# Side-chain swaps in a minibinder against ubiquitin-related modifier 1 homolog

The target is ubiquitin-related modifier 1 homolog: MVQLQIEFSGGLELLFGGEKKHSVDVTVAGEDDQLSMAPLLVWMRDNMLKERPEMFLKGDTVRPGVLVLINDTDWELTGNLESTVEDGDRVTFISTLHGG

The starting minibinder is: NSEGETPEEREEEREEIIEELARVLARYIRKAYEVYEEIRRRFGDNGSPAARRYLAHILRRAGELLRMLLALMAQ

All structures and binding effects described here come from computation rather than measurement.

1. Relative to the reference (the best design so far, here the starting one), Leu65Arg + Met68Leu makes the predicted interaction far weaker. On the binder's second helix, Leu65 grazes target Leu67 and Asp74, while Met68 rests against target Thr96. The mutant cannot be placed reliably on the target, so its contacts offer no explanation, and it is set aside.

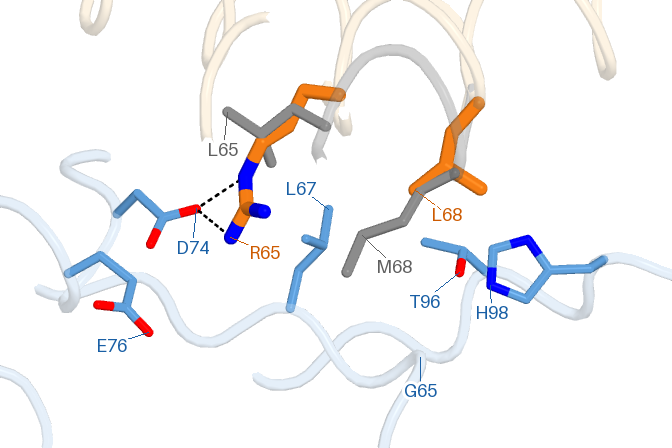
Leu65Arg + Met68Leu near target Leu67, Asp74 and Thr96, with old side chains in gray, new ones in orange and target residues in blue. Here and below, any dashes link polar atoms that lie close in one sampled model; the discussion ignores those that don't recur across predictions.

2. Against the target, the Phe43Asn + Leu59Ile mutant is predicted to perform on par with the reference. Neither binder position, 43 in a loop or 59 on the second helix, keeps up a contact with the target before or after, which probably explains the indifference. The reference stays.

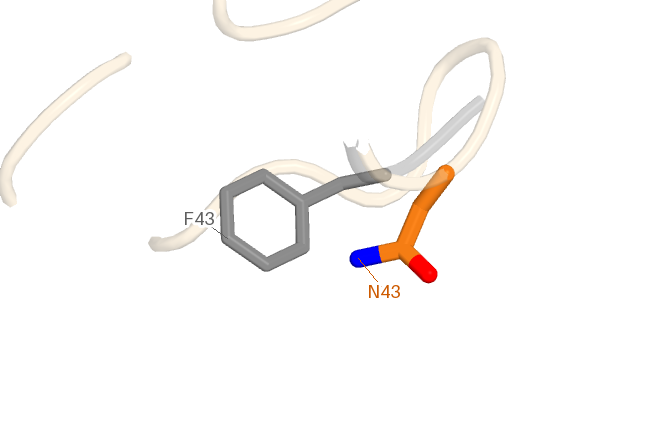
Phe43Asn, with no target residue near enough to draw.

3. The next change is Glu13Asp + His57Asn, and the modelled hold on the target is looser. Glu13, on the binder's first helix, forms a salt bridge with target Lys20 and a hydrogen bond to the backbone of target Gly10. Binder His57, on the second helix, only brushes target Glu76. The shorter aspartate may fall short of glutamate's partners, but the mutant's placement is uncertain and either swap could be responsible. Neither is kept.

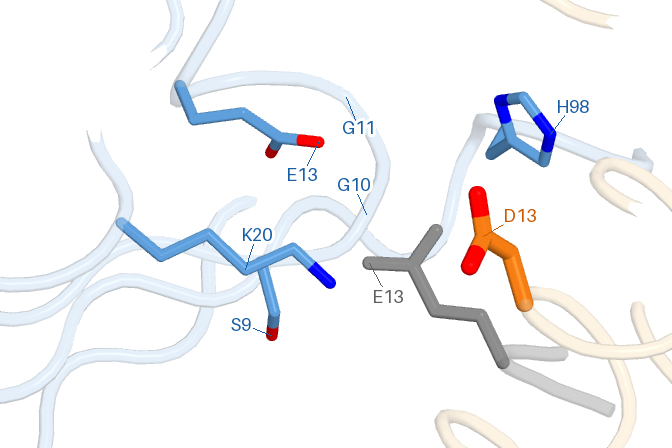
Glu13Asp beside target Gly10, Glu13 and Lys20.

4. When Glu13Lys + Ile17Thr is introduced into the reference, predicted binding declines sharply. No dependable complex emerges, so the reasons are inferred. Lysine would put a positive charge near target Lys20, and threonine would shrink the hydrophobic surface that binder Ile17, a helical turn along, lays against target Ile94. The reference is unchanged.

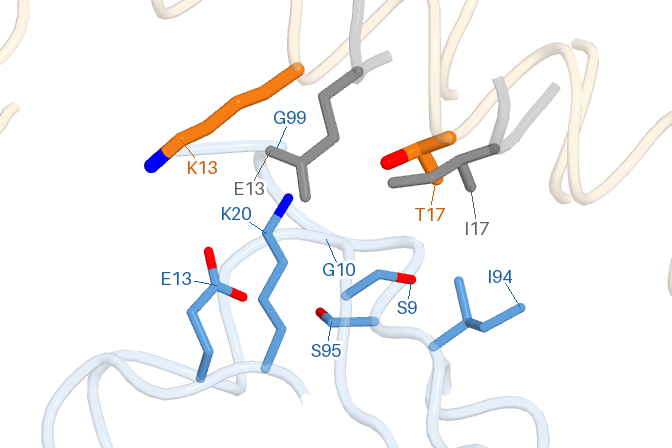
Glu13Lys + Ile17Thr with target Gly10, Glu13, Lys20 and Ile94.

5. Relative to the reference, Glu20Arg + Arg27Ser makes the computed interaction neither stronger nor weaker. On the first helix, binder Glu20 lies against target Leu69, near the like charge of target Asp72. Arg20 instead pairs with target Glu7 and touches target Ile94, and binder Leu21 gains contact with target Leu67. However, Ser27 gives up Arg27's packing and backbone hydrogen bond at target Asp72 and merely skims target Leu77. Gains and losses may cancel, and the swaps are not carried forward.

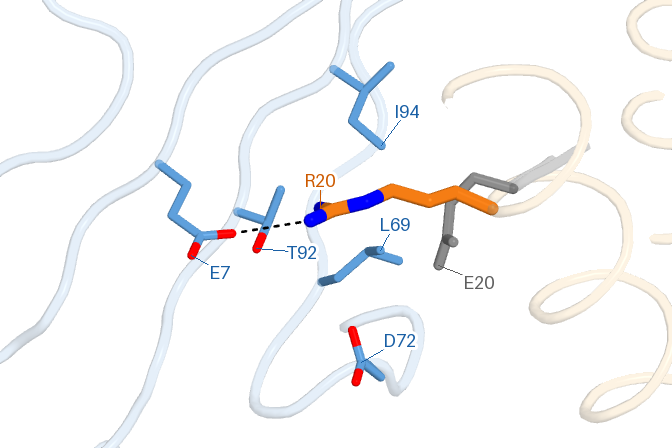
Glu20Arg among target Glu7, Leu69, Asp72 and Ile94.

6. Against the target, the Ser2Asp + Glu13Thr mutant is expected to perform far worse than the reference. Binder Ser2 lies in a loop with no lasting target contact, so suspicion falls on position 13, where a short, neutral threonine cannot form the salt bridge to target Lys20. Without a trustworthy binding geometry, that remains an inference. Both swaps are dropped.

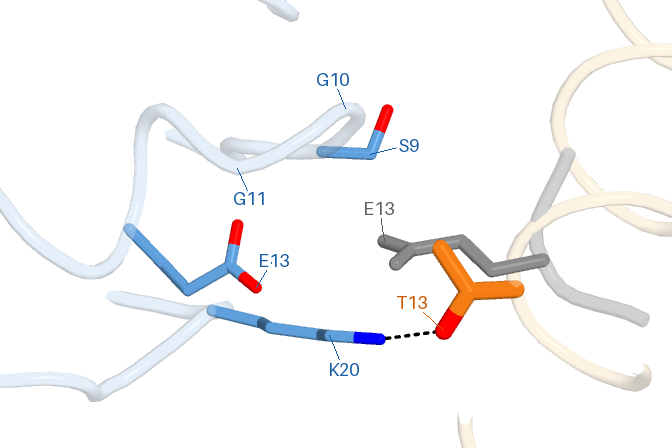
Glu13Thr near target Gly10, Glu13 and Lys20.

7. With the change His57Phe + Leu72Val, the binder's predicted hold becomes much tighter. On the second helix, Phe57 settles against target Glu76, which histidine hardly reaches, and the smaller Val72 keeps leucine's contact with target Thr96. Binder Leu21 also comes to rest on target Leu67 and Thr96. The helices may be seating more snugly, though neither swap can take the credit alone. This mutant becomes the reference.

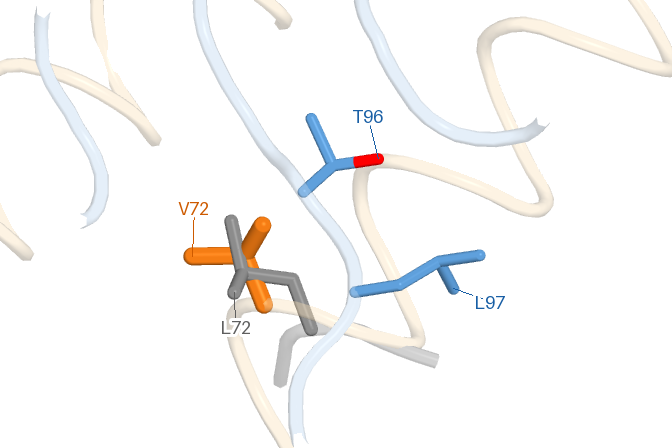
Leu72Val beside target Thr96 and Leu97.

8. When Ile17Leu + Phe57Tyr is introduced into the new reference, computed binding falls steeply. Both swaps look conservative: leucine moves the branch point of the side chain facing target Ile94, and tyrosine adds a hydroxyl to the ring on target Glu76. Either site may be sensitive to shape, but the modelled complex is too uncertain to say which. The reference stands.

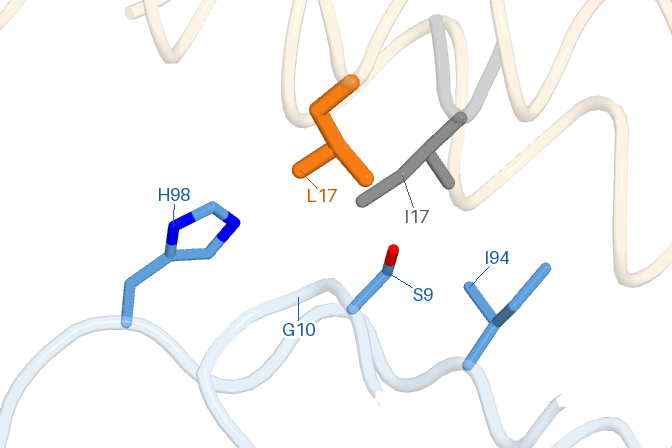
Ile17Leu with target Ser9, Gly10, Ile94 and His98.

9. Relative to the reference, Glu5Ser + Tyr28Phe makes the predicted interaction weaker. On the first helix, Phe28 still leans on target Asp74 and Leu77 but lacks the hydroxyl that bonds to that aspartate. In the binder's opening loop, Ser5 loses both a salt bridge to target Lys20 and a like-charge encounter with target Glu13.

Other contacts shift too. Binder Glu13 loses its bond to target Gly10, binder Glu20 leaves target Leu69 and Asp72, and binder Leu65 meets target Leu67. The missing hydroxyl is a plausible but unisolated cause, and the mutant is discarded.

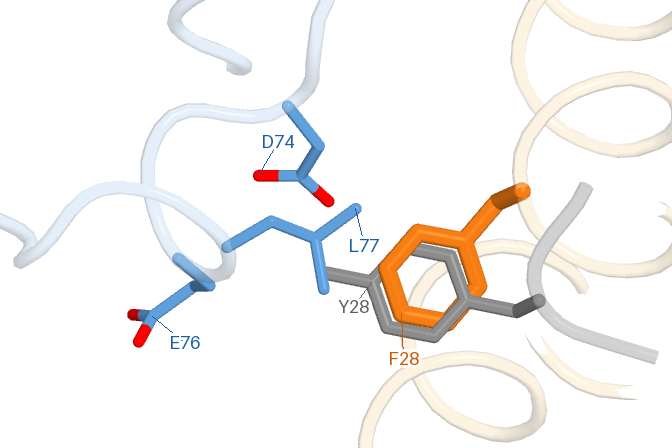
Tyr28Phe facing target Asp74, Glu76 and Leu77.

10. Against the target, the Phe57Leu + Leu65Gly mutant is predicted to fare far worse than the reference. Leucine removes the ring lying on target Glu76. Glycine removes a side chain that lightly touches target Leu67 and Asp74, and may destabilize the second helix. No reliable complex is available to test these ideas, and neither swap is retained.

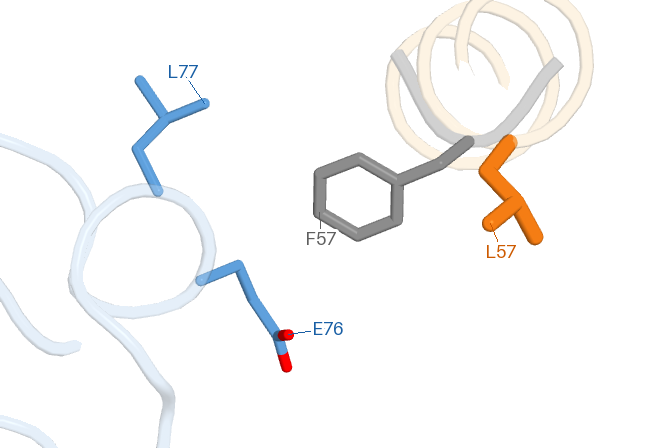
Phe57Leu near target Glu76 and Leu77, with the mutant laid onto the earlier design's pose.

11. The change is Lys31Ile + Ile58Trp, and the expected hold is much looser. Lys31, on the binder's first helix, lies against target Leu77, which Ile58 on the second just reaches. A bulky tryptophan might crowd this spot, or isoleucine might lack lysine's reach, but the mutant's position on the target is unresolved. The reference remains.

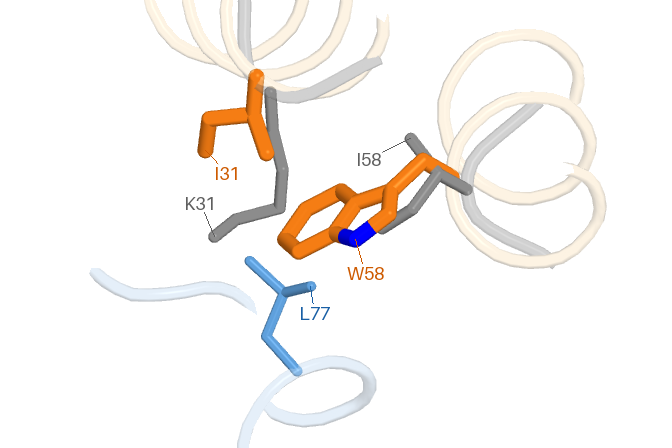
Lys31Ile + Ile58Trp around target Leu77, with the mutant superimposed on the earlier design's pose.

12. When Val72Leu + Gln75Asn is introduced, modelled binding drops far below that of the reference. The binder's terminal Gln75 bonds to the backbone of target Thr96 and rests on target His98, whereas the shorter asparagine only grazes target Gly100. Leu72 still touches target Thr96, but binder Leu21 loses target Leu67 and Thr96. This mirrors mutant 7, suggesting that valine helps Leu21 settle in, although losing glutamine may also matter. Val72 and Gln75 stay.

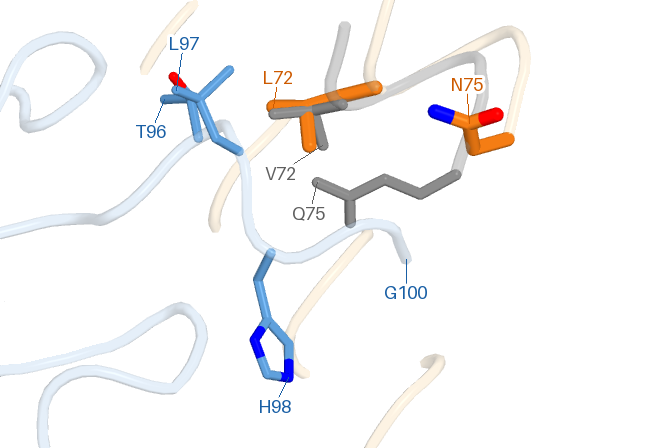
Val72Leu + Gln75Asn alongside target Thr96, Leu97, His98 and Gly100.

13. Relative to the reference, Glu20Leu + Arg61Tyr makes the computed interaction far weaker. Leucine would seem to suit target Leu69 and Ile94, which binder Glu20 contacts. Tyrosine, however, cannot replace the salt bridge from Arg61, on the second helix, to target Asp74. That loss is the likelier cause, though the mutant has no clear bound arrangement. It is not adopted.

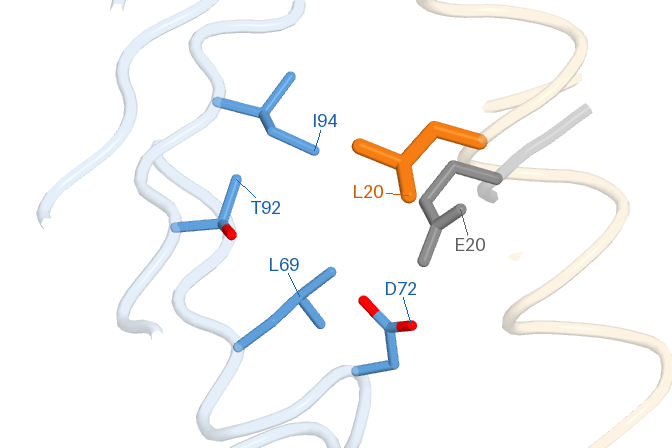
Glu20Leu among target Leu69, Asp72, Thr92 and Ile94.

14. Against the target, the Arg27Asn + Arg61Leu mutant is predicted to perform far worse than the reference. Binder Arg27 hydrogen-bonds to target Thr73 and the backbone of target Asp72, while binder Arg61 engages target Asp74 and Glu76. Removing positive charge opposite this acidic stretch probably hurts, but the new contacts cannot be established. Both arginines stay.

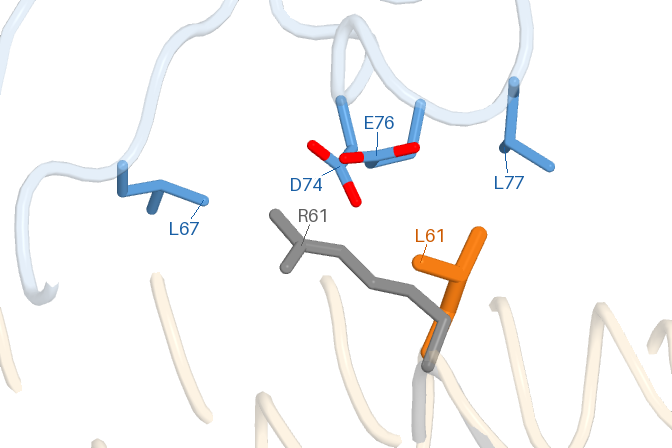
Arg61Leu near target Asp74 and Glu76, with the mutant overlaid on the earlier design's pose.

15. With the change Phe57Arg + Met68Asn, the predicted hold becomes much looser. Arg57 forms a salt bridge with target Glu76, and Asn68 a hydrogen bond with target Thr96. These replace the ring's packing on target Glu76 and methionine's on target Gly65 and Thr96, and binder Leu21 loses target Leu67. Polar groups must shed water to pair up, so the new bonds may not repay the lost packing. The reference is kept.

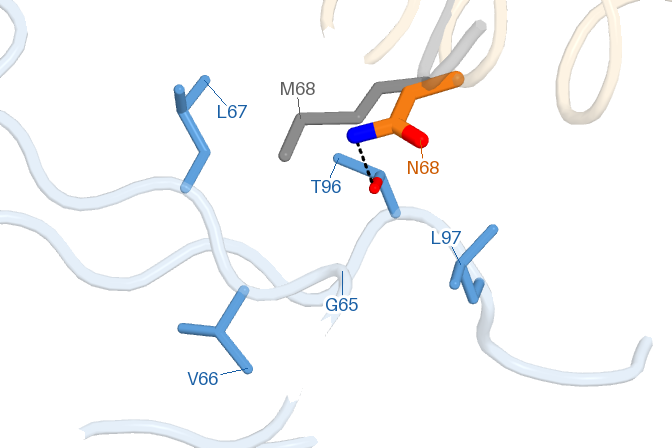
Met68Asn beside target Gly65, Leu67 and Thr96.

16. When Glu5Met + Ile58Leu is introduced into the reference, predicted binding improves. Binder Met5 only brushes target Glu13 and Lys20, giving up a repulsion along with a salt bridge. Leu58, like isoleucine, scarcely reaches target Leu77, and binder Arg27 loses its bond to the backbone of target Asp72. The contacts do not clearly explain the gain. This mutant becomes the reference.

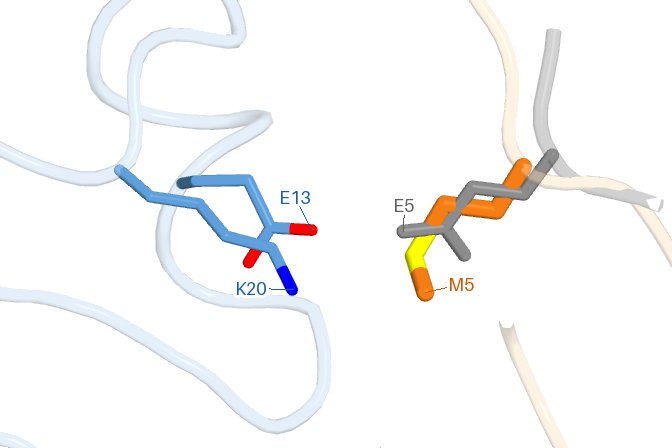
Glu5Met near target Glu13 and Lys20.

The best design overall carries Glu5Met + His57Phe + Ile58Leu + Leu72Val and is predicted to bind far better than the start, with a confidently modelled interface.

Its sequence is: NSEGMTPEEREEEREEIIEELARVLARYIRKAYEVYEEIRRRFGDNGSPAARRYLAFLLRRAGELLRMLLAVMAQ

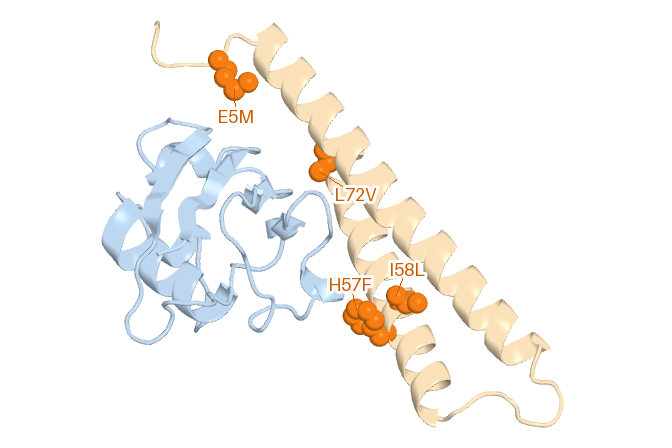
The whole final complex, with the target in pale blue, the binder in pale orange and the side chains that differ from the start as orange spheres.

Against this target, the predictions favor close packing supported by well-placed polar side chains, though paired swaps leave each position's role an inference. On the binder's first helix, they favor glutamate at 13 for target Lys20, isoleucine at 17 for target Ile94, and leucine at 21 for target Leu67 and Thr96. The target's acidic stretch from Asp72 to Leu77 is met by binder Val24, the positive Arg27, Lys31 and Arg61, the hydroxyl-bearing Tyr28 and the plain aromatic ring of Phe57. Around target Thr96 and His98, they favor methionine at binder position 68, a compact valine at 72 and glutamine at 75.

The predictions argue against shortening binder Glu13 or reversing its charge, removing Arg61, placing glycine or arginine at 65 or tryptophan at 58, and trading the packing at 57 and 68 for polar bonds.